# Design review: an antibody Fv against a Rhizophagus irregularis HMG box protein

The starting design is an antibody Fv that sits across several helices and a proline-rich loop of an HMG box domain-containing protein from Rhizophagus irregularis. All structures and outcomes here are computed predictions, with no experimental test behind them.

Target sequence: MQEIIEANRRTLRENIDQNRLEFFPPPTLDPVITLDRLSYVNRRHPRNKSVTGFGILRYYVSLQGQIINCDEAVVGRVATEVWKSATAAEKRDYTNLSNQVKALIASQNRS

Starting design: VH: QVQLVQSGAEVKKPGASVKVSCKAFGYTSTEYEIHWVRQAPGQGLEWVGWIIMSYDITNYAQKFQGRVTMTRDTSISTAYMELSRLRSDDTAVYYCARKLVLLRRFEIWGQGTMVTVSS VL: DIQMTQSPSSVSASVGDRVTIACRASESIREALNWYQQRPGKAPQLLIYAASKLASGVPSRFSGSGSGTDFTLTINSLQPEDFATYYCQQHLGSSITFGGGTKLEIK

Backbone model:
């Protein structure tokens, strides 16, 4: 059990490291497209998720996890590891995008 | 095993519209984009736009805004590109290509659809 | 839109030659550059992604380098099947743009 979880974590992390440029910067810097992608996931996930830079990264890590059949617990661990290892500039791309998405949500709610 | 198959060649008059289809085989996920790229005879590749298969969010090149519409039918794994008010310089081979959301590259291309616009 | 400029527009070369193709972006695209090969009458095929990574099944005689605005595709020891047109493509911006292409012809 624990060996399988650790092997899956290692496999997902290695796949992300080998494809780091697909995650940094985010696959899109467009906040409208990002909001749409997160909205699709929110229809399938608890609505208590907040829009954060880490949350956007975790979404893209989960897409990779689905491709290689990793469970969500492994996805969460790997996303945390990848975020902690990211440079300030890499994190800034994600946090700037999350702020733009938050602003877009706020403007939609006022209308 | 994974492939994109496009509809057959079309001959159109100026002012008409054309709708090209792109059917995906061997896919189990809808988390991908279908991009359309055209190539006029003897010319280079020109990006037209994309549609996300899981929902119909589109992004069109500015040159084609107002003339192109991209749609999809997920029940048959098919994307469509419709180009209206055709003119002779729209004569080209139109390719569809798949991009997974995470992979910033076109690994899988359709065979291309020749669209000829002539009076 | 980010403009992509390819040079030269054509190259005449012999089997066994080394060829270098250049691609320049109008603004930094970091490493977000792909190279495609297109043989006559065929769809493009991915050669290089992320500026320097070989796509699956691509021979090691192909290599890519560069970052920012200046990129290079190199083909070492040309083979008969390498005579084709080569395109660079950026994918950093919201719109995708291709270079104008480089046609590699038999001398």
């Amino acid at each position: 059990m624990q060996e399988i979880i650790e092997a899956n974590r290692r496999t997902l992390r290695e796949n992300i490291d080998q494809n780091r440029l697909e995650f940094f910067p985010p696959p899109t810097l467009d906040p409208v497209i990002t909001l749409d992608r997160l909205s699709y996931v929110n229809r399938r996930h608890p609505r208590n998720k907040s829009v954060t830079g880490f949350g956007i990264l975790r979404y893209y890590v989960s897409l990779q996890g689905q491709i290689i059949n990793c469970d969500e617990a492994v996805v969460g661990r790997v996303a945390t590891e990848v975020w902690k290892s990211a440079t300030a500039a890499e994190k800034r791309d994600y946090t700037n995008l999350s702020n733009q998405v938050k602003a877009l949500i706020a403007s939609q709610n006022r209308s | 095993q994974v492939q994109l198959v496009q509809s057959g060649a079309e001959v159109k008059k100026p002012g008409a519209s054309v709708k090209v289809s792109c059917k995906a085989f061997g896919y189990t996920s809808t988390e991908y984009e279908i991009h359309w790229v055209r190539q006029a005879p003897g010319q280079g590749l020109e990006w037209v736009g994309w549609i996300i298969m899981s929902y119909d969010i589109t992004n069109y090149a500015q040159k084609f805004q107002g003339r192109v519409t991209m749609t999809r039918d997920t029940s048959i794994s098919t994307a469509y590109m419709e180009l209206s008010r055709l003119r002779s310089d729209d004569t080209a081979v139109y390719y569809c290509a798949r991009k997974l959301v995470l992979l910033r590259r076109f690994e899988i291309w359709g065979q291309g659809t020749m669209v000829t616009v002539s009076s | 839109d980010i403009q992509m400029t390819q040079s030269p527009s054509s190259v005449s070369a012999s089997v066994g030659d080394r060829v270098t193709i250049a691609c320049r972006a109008s603004e930094s695209i970091r490493e977000a550059l792909n190279w495609y090969q297109q043989r006559p009458g065929k769809a493009p095929q991915l050669l290089i992604y992320a500026a320097s990574k070989l796509a699956s099944g691509v021979p090691s005689r192909f290599s890519g380098s560069g970052s920012g605005t200046d990129f290079t595709l190199t083909i070492n020891s040309l083979q008969p099947e390498d005579f084709a047109t080569y395109y660079c493509q950026q994918h950093l911006g919201s719109s995708i743009t291709f270079g104008g292409g480089t046609k590699l012809e038999i001398k």

Residues are numbered sequentially along each chain, and binder residues are marked VH or VL. In CDR-H3, VH Val101 and Leu102 lie against a target patch that includes Phe23, Tyr60 and Leu63. VH Arg104 and Arg105 form salt bridges with target Glu22, and the former also hydrogen-bonds to the backbone of the proline-rich loop.

On one flank, CDR-H2 covers target Ile33, Asp36 and Tyr40, while VH Glu33 pairs with target Arg37. On the other, CDR-L1 meets target Leu21, Pro25 and Asp93. This design is the first baseline, meaning the best so far, from which each new design is made and against which it is judged.

## VL R30F

VL R30F is predicted to impair binding and is set aside. In the baseline, this CDR-L1 arginine rests on target Pro25 and forms a salt bridge with Asp93. Phenylalanine has no charge to offer the aspartate, a plausible cause, though the variant cannot be placed reliably on the target.

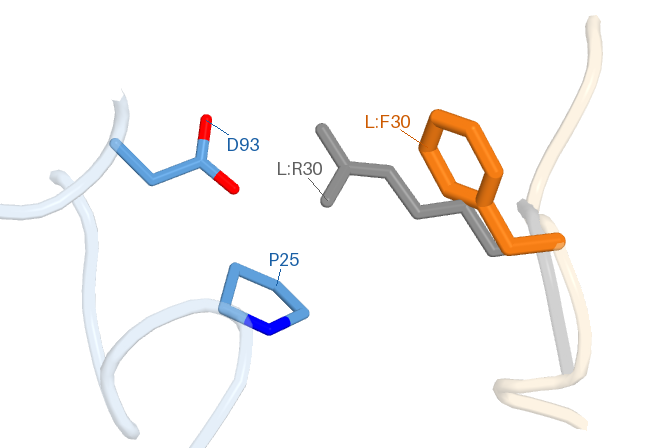
VL R30F laid onto the baseline pose near target Pro25 and Asp93, with the old side chain gray, the new one orange and target residues blue. Dashes in these pictures mark polar contacts in a single prediction; the text counts only contacts that most of the models share.

## VH R104M

The predicted effect of VH R104M is negative, so the baseline stays. The arginine pairs with target Glu22, lies against Pro27 and hydrogen-bonds to the backbone of Glu22, Pro25 and Pro26. The variant's pose is uncertain, but methionine, though long and flexible, lacks the charge and side-chain donors that this network appears to need.

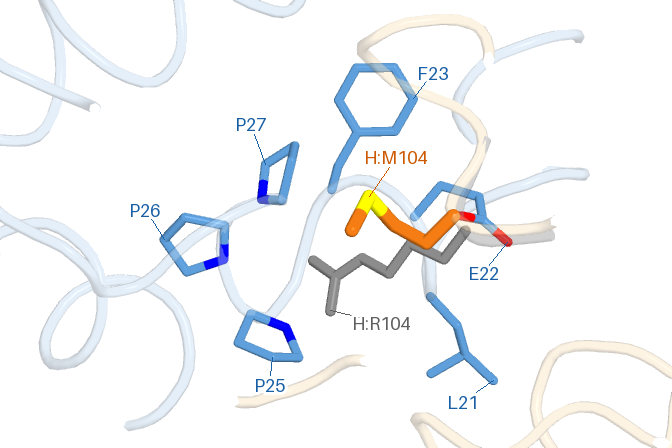
VH R104M beside target residues Leu21 to Phe23 and Pro25 to Pro27.

## VL R30Y + VL K53Y

Together, VL R30Y + VL K53Y are expected to reduce affinity, and neither is kept. They remove the arginine that pairs with target Asp93 and a CDR-L2 lysine that grazes target Gln18 and Asn19. No dependable pose emerges, and this design alone cannot divide the cost between them.

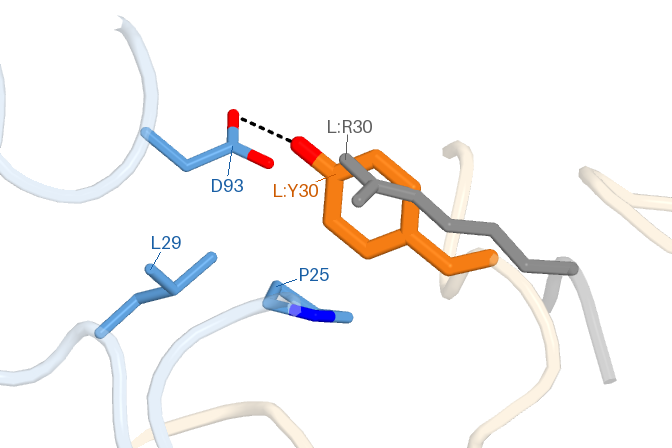
VL R30Y with target Pro25, Leu29 and Asp93.

## VH S54Y + VH L100I

VH S54Y + VH L100I leaves predicted binding about the same and is not carried forward. VH position 54 trades a glancing contact with target Tyr40 for one with Gln66. VH Ile100 just reaches target Ile67, where the leucine had no regular partner. Nearby, VH Ile57 shifts from target Asp36 to Arg37 and Tyr40, and VH Trp50 leaves target Ile33, with no evident net benefit.

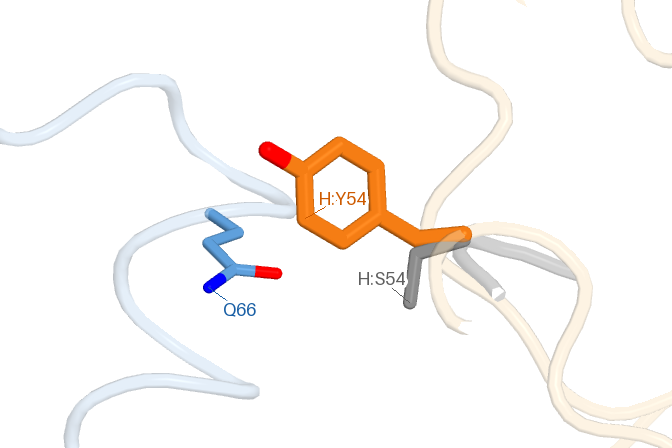
VH S54Y near target Gln66, with the old binder laid onto the new pose.

## VH R104F + VL Y49L

The pair VH R104F + VL Y49L is predicted to destabilize the complex and is dropped. The VL framework tyrosine only skims target Glu22, whereas the VH arginine engages both that glutamate and the neighboring backbone. Losing the arginine is the likelier cause, but the mutations are not separated and the new arrangement is unresolved.

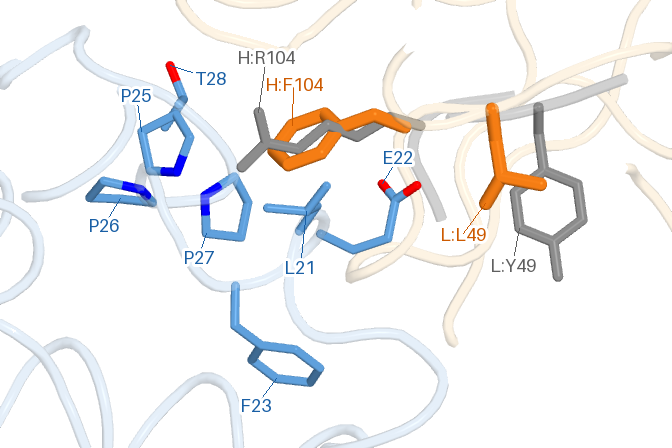
VH R104F + VL Y49L around target Leu21 to Phe23 and Pro25 to Thr28.

## VL E31N

With VL E31N, the predicted effect is neutral, and the baseline is unchanged. The CDR-L1 glutamate packs against target Leu21, which the shorter asparagine only brushes, while VH Leu103 gains contact with target Glu22. The negative charge at this VL position seems dispensable.

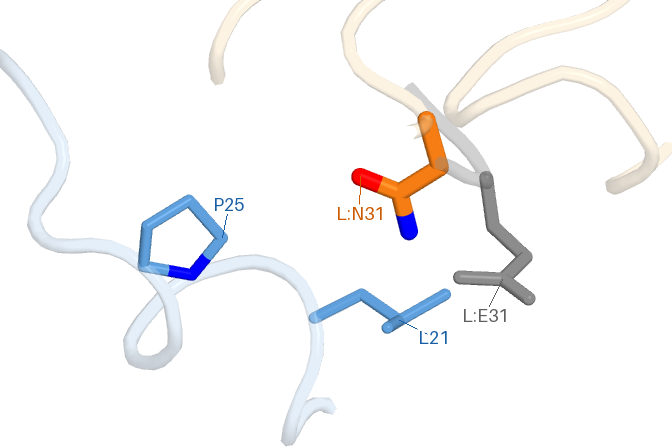
VL E31N next to target Leu21 and Pro25.

## VH R104Y

VH R104Y is expected to reduce affinity, so arginine remains. Tyrosine can donate a hydrogen bond, but it cannot form the salt bridge to target Glu22 or reach several backbone carbonyls as a guanidinium group can. That explanation is an inference, since the model does not settle on a pose.

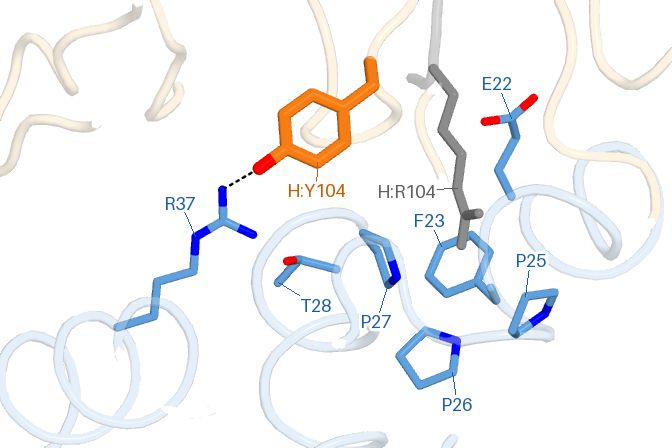
VH R104Y among target Glu22, Phe23, Pro25 to Thr28 and Arg37.

## VL R30Y

On its own, VL R30Y is predicted to impair binding and is not retained. Its placement is unreliable, but it shows that this tyrosine is unfavorable even without VL K53Y. As with phenylalanine, a ring might cover target Pro25, yet it probably cannot make up for the charge pairing with Asp93.

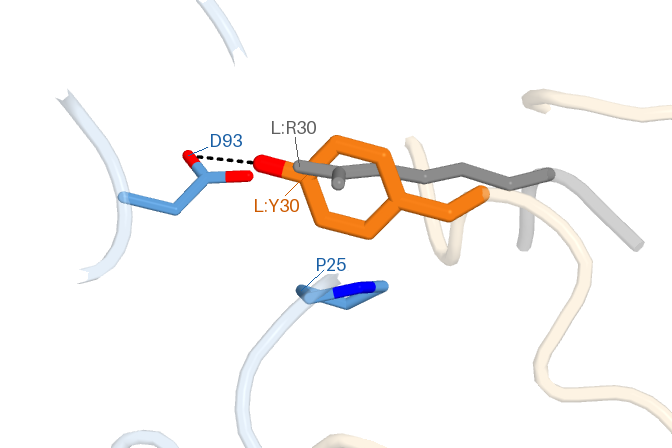
VL R30Y beside target Pro25 and Asp93.

## VH L102V

VH L102V is predicted to improve binding and becomes the baseline. Leucine at this CDR-H3 position contacts target Phe23, Tyr60, Leu63 and Gln64. Valine gives up Gln64, keeps the rest and adds Glu22 and Pro27. VH Leu103 also gains packing against target Glu22, while VH Arg104 loses its packing against target Pro27. A side chain branched close to the backbone may seat the loop better on this largely hydrophobic patch.

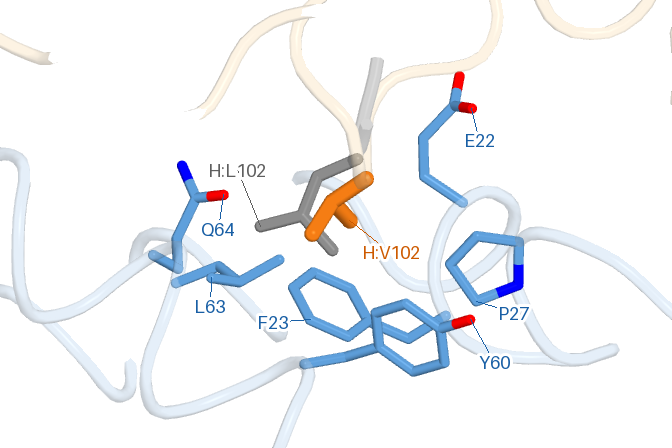
VH L102V with target Glu22, Phe23, Pro27, Tyr60, Leu63 and Gln64.

## VH L103V

Expected affinity hardly moves with VH L103V, which is not adopted. Leucine lies against target Asn19 and Glu22, whereas valine makes only marginal contact with Glu22. Packing against target Pro27 passes from VH Val102 back to VH Arg104. The leucine's contact with this polar surface apparently contributes little.

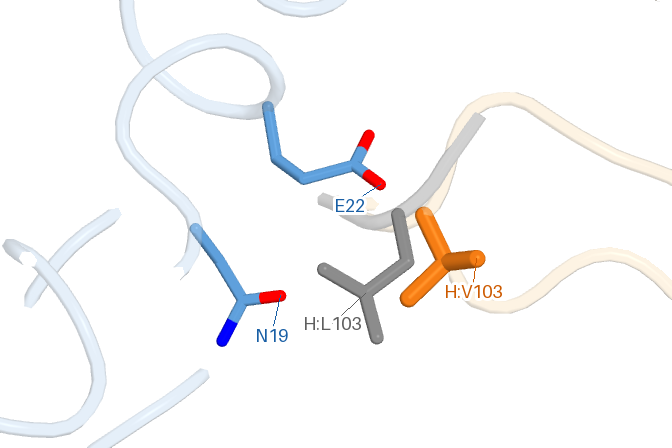
VH L103V near target Asn19 and Glu22.

## VH Y55V + VH V101Y

For VH Y55V + VH V101Y, the predicted effect is negative, and the baseline holds. VH Val55 still meets target Tyr40, as the tyrosine did. VH Tyr101, however, contacts target Gln64 and Ile67 in place of the valine's partners Arg37, Tyr60 and Leu63, and VH Arg104 regains target Pro27. The ring may be too large for the valine's niche, although either mutation could be responsible.

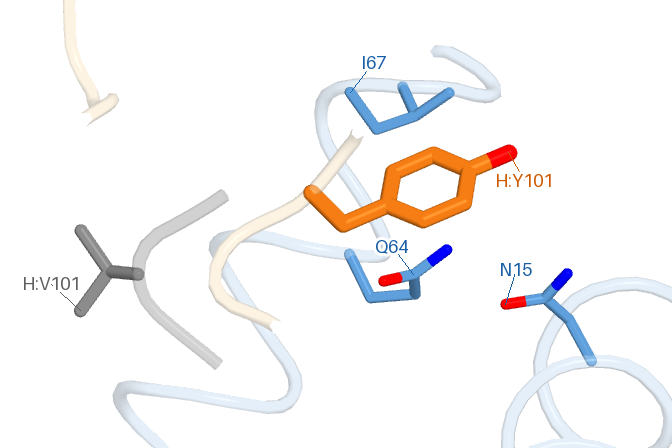
VH V101Y with target Asn15, Gln64 and Ile67, the old binder laid onto the new pose.

## VH R104L

VH R104L is predicted to destabilize the complex severely and is discarded. In the current baseline, the arginine bridges to target Glu22 and hydrogen-bonds to the backbone of Leu21, Pro25 and Pro26. A leucine side chain can do neither, and no credible pose results. Aliphatic and aromatic replacements alike suggest that this site needs arginine's polar head.

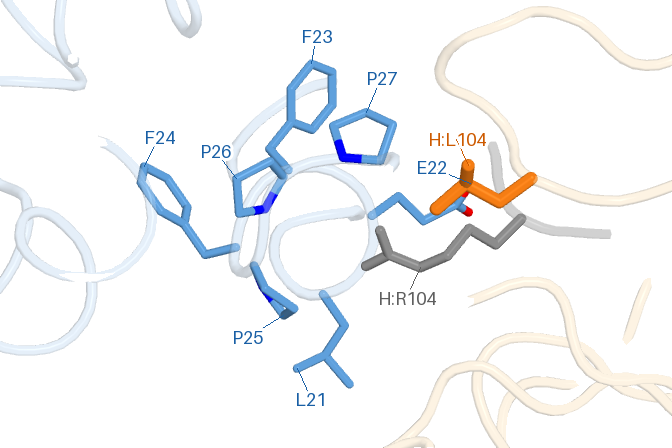
VH R104L along the target stretch from Leu21 to Pro27.

## VH V102I

VH V102I is expected to enhance affinity and is carried into the baseline. Isoleucine keeps target Phe23 and Tyr60 but loses the valine's contacts with Glu22, Pro27 and Leu63, and VH Val101 loses target Arg37. The gains are in CDR-H1, where VH Thr30 now hydrogen-bonds to target Gln66 and the Leu63 backbone and rests against Ile67. Combining valine's branching with leucine's size may position the Fv to reach this helix, which would make the benefit indirect.

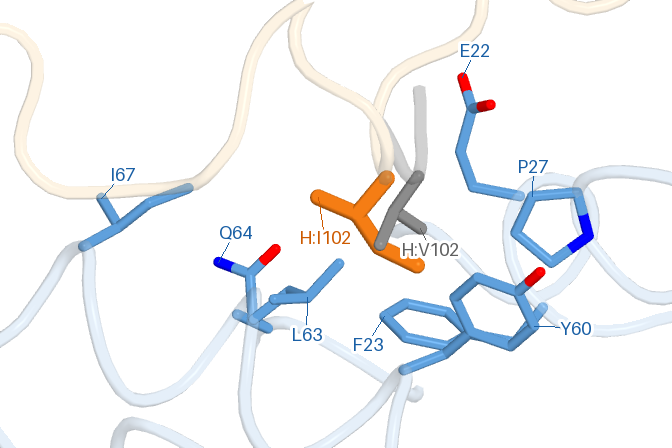
VH V102I amid target Glu22, Phe23, Pro27, Tyr60, Leu63, Gln64 and Ile67.

## VL K53T

VL K53T has a strongly negative predicted effect, so the lysine stays. In this baseline it hydrogen-bonds to the backbone of target Gln18, while threonine makes no lasting contact, presumably for lack of reach. VH Thr30 also loses its bond to the target Leu63 backbone, although VH Ile102 picks up target Gln64. The lost hydrogen bonds may together explain the drop.

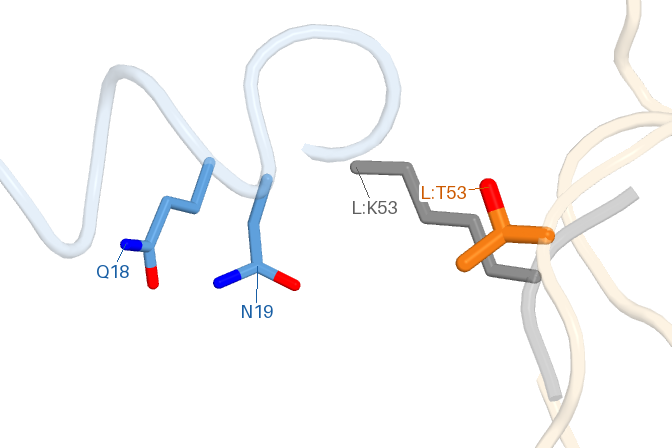
VL K53T beside target Gln18 and Asn19.

## VH I102N + VL R30W

Combining VH I102N + VL R30W is expected to reduce affinity sharply, and both are rejected. The first puts a polar amide where isoleucine meets target Phe23 and Tyr60, and the second removes the salt bridge to target Asp93. Either could be costly, but their shares are unknown and the modelled pose is too uncertain to interpret.

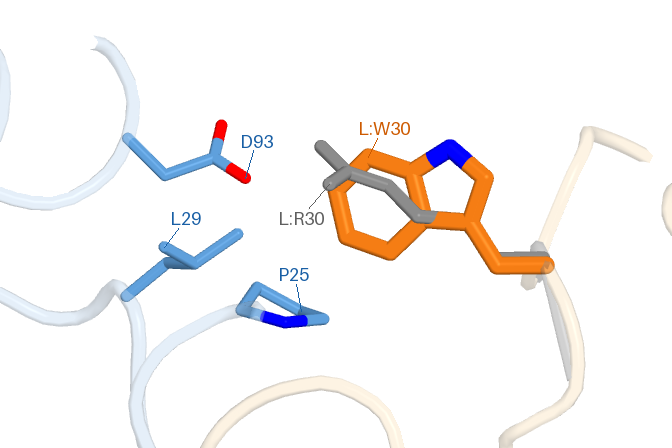
VL R30W laid onto the baseline pose near target Pro25, Leu29 and Asp93.

## VH W50V + VH I57R

VH W50V + VH I57R is predicted to impair binding greatly, leaving the baseline in place. In CDR-H2, valine loses the tryptophan's contact with target Ile33, while arginine turns the isoleucine's packing against target Asp36 into a salt bridge. VH Tyr55, Val101 and Ile102 gain some packing, but VH Thr30 loses its hold on target Leu63, Gln66 and Ile67. The new charge pair apparently does not offset the losses, though neither mutation is tested alone.

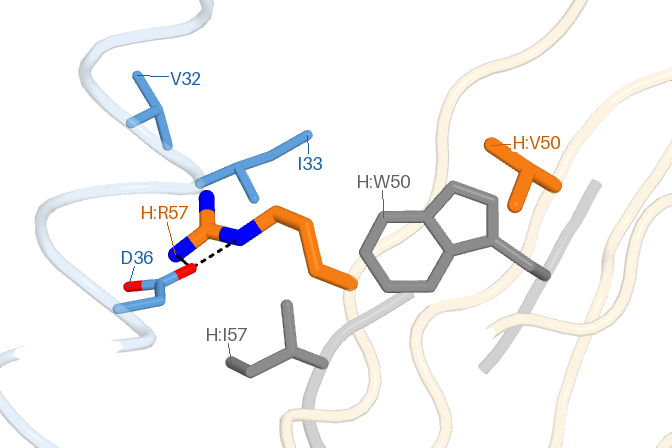
VH W50V + VH I57R facing target Val32, Ile33 and Asp36.

## VH D56P + VH L103R

VH D56P + VH L103R is predicted to stabilize the complex greatly, and both join the baseline. The CDR-H2 proline packs against target Tyr40, whereas the aspartate had no stable contact. The arginine keeps the leucine's packing against target Glu22 and adds a hydrogen bond to Gln64, which VH Ile102 now also touches. VH Arg104 gains a hydrogen bond to the target Pro27 backbone, giving up its bond to the Glu22 backbone and its packing there.

Proline suits an aromatic face and arginine suits a polar, acidic surface, so both may help, but neither can be credited separately.

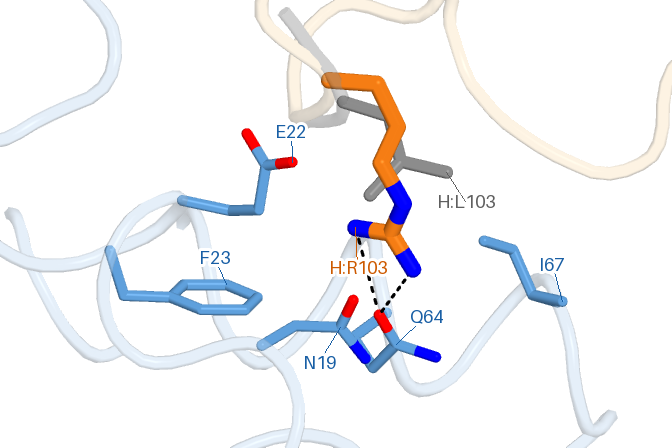
VH L103R with target Asn19, Glu22, Phe23, Gln64 and Ile67.

## VH R103L + VL L92G

For VH R103L + VL L92G, a large reduction in affinity is expected, and neither is kept. Returning to leucine removes the side chain that hydrogen-bonds to target Gln64, while glycine removes the CDR-L3 side chain that covers target Leu29. The variant has no trustworthy pose, and the paired change does not isolate the value of VH Arg103.

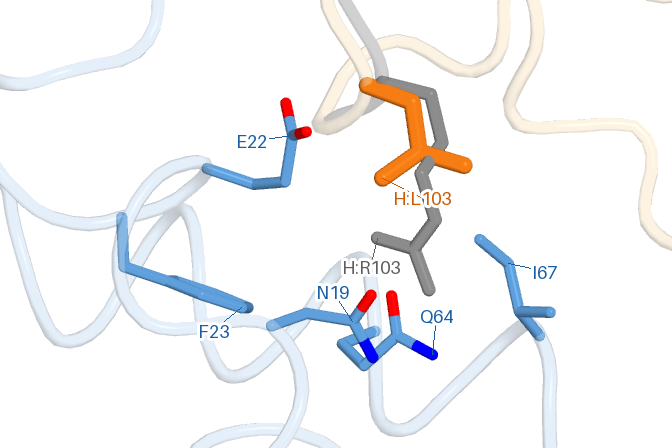
VH R103L with target Asn19, Glu22, Phe23, Gln64 and Ile67.

## The resulting design

The best design overall carries VH D56P + VH L102I + VH L103R relative to the start, with VL unchanged. It is predicted to bind far better than the starting design, and its interface is modelled with confidence.

Final design: VH: QVQLVQSGAEVKKPGASVKVSCKAFGYTSTEYEIHWVRQAPGQGLEWVGWIIMSYPITNYAQKFQGRVTMTRDTSISTAYMELSRLRSDDTAVYYCARKLVIRRRFEIWGQGTMVTVSS VL: DIQMTQSPSSVSASVGDRVTIACRASESIREALNWYQQRPGKAPQLLIYAASKLASGVPSRFSGSGSGTDFTLTINSLQPEDFATYYCQQHLGSSITFGGGTKLEIK

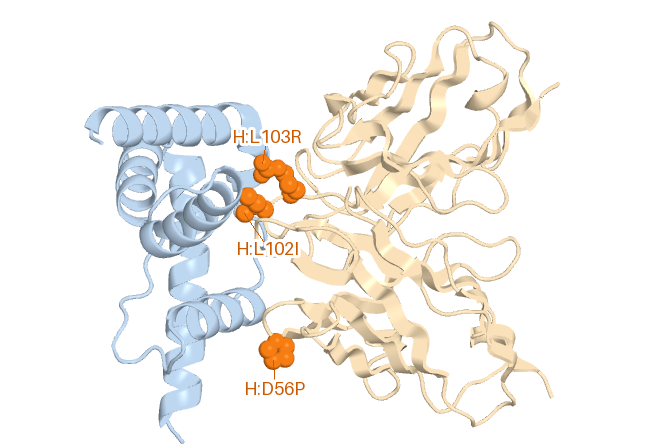
The whole final complex, with the target pale blue, the binder pale orange and the side chains that differ from the start as orange spheres.

## What this target wants from a binder

The predictions favor a CDR-H3 that is hydrophobic at one end of its contact stretch and positively charged at the other. VH Val101 and Ile102 cover the target patch around Phe23, Tyr60 and Leu63, with isoleucine ahead of valine and then leucine at VH 102. VH Arg104 donates hydrogen bonds to the backbone of the proline-rich loop, and VH Arg105 pairs with target Glu22. VH Arg103, reaching target Gln64, is favored in combination with VH Pro56 against target Tyr40.

Around this core, the models favor long basic side chains at VL 30, for target Asp93, and VL 53, for the target Gln18 backbone. They also retain VH Trp50 on target Ile33 and VL Leu92 on target Leu29, although the evidence for both comes from paired mutations. VH Thr30, VH Glu33 and VL Ser94 supply polar contacts to target Gln66, Arg37 and Asp30, respectively, but are never varied.

The predictions argue against hydrophobic or aromatic replacements for VH Arg104, aromatic rings at VL 30 and threonine at VL 53. More tentatively, they discourage a bulky ring at VH 101, a polar side chain at VH 102, and trimming the hydrophobic side chains at VH 50 and VL 92.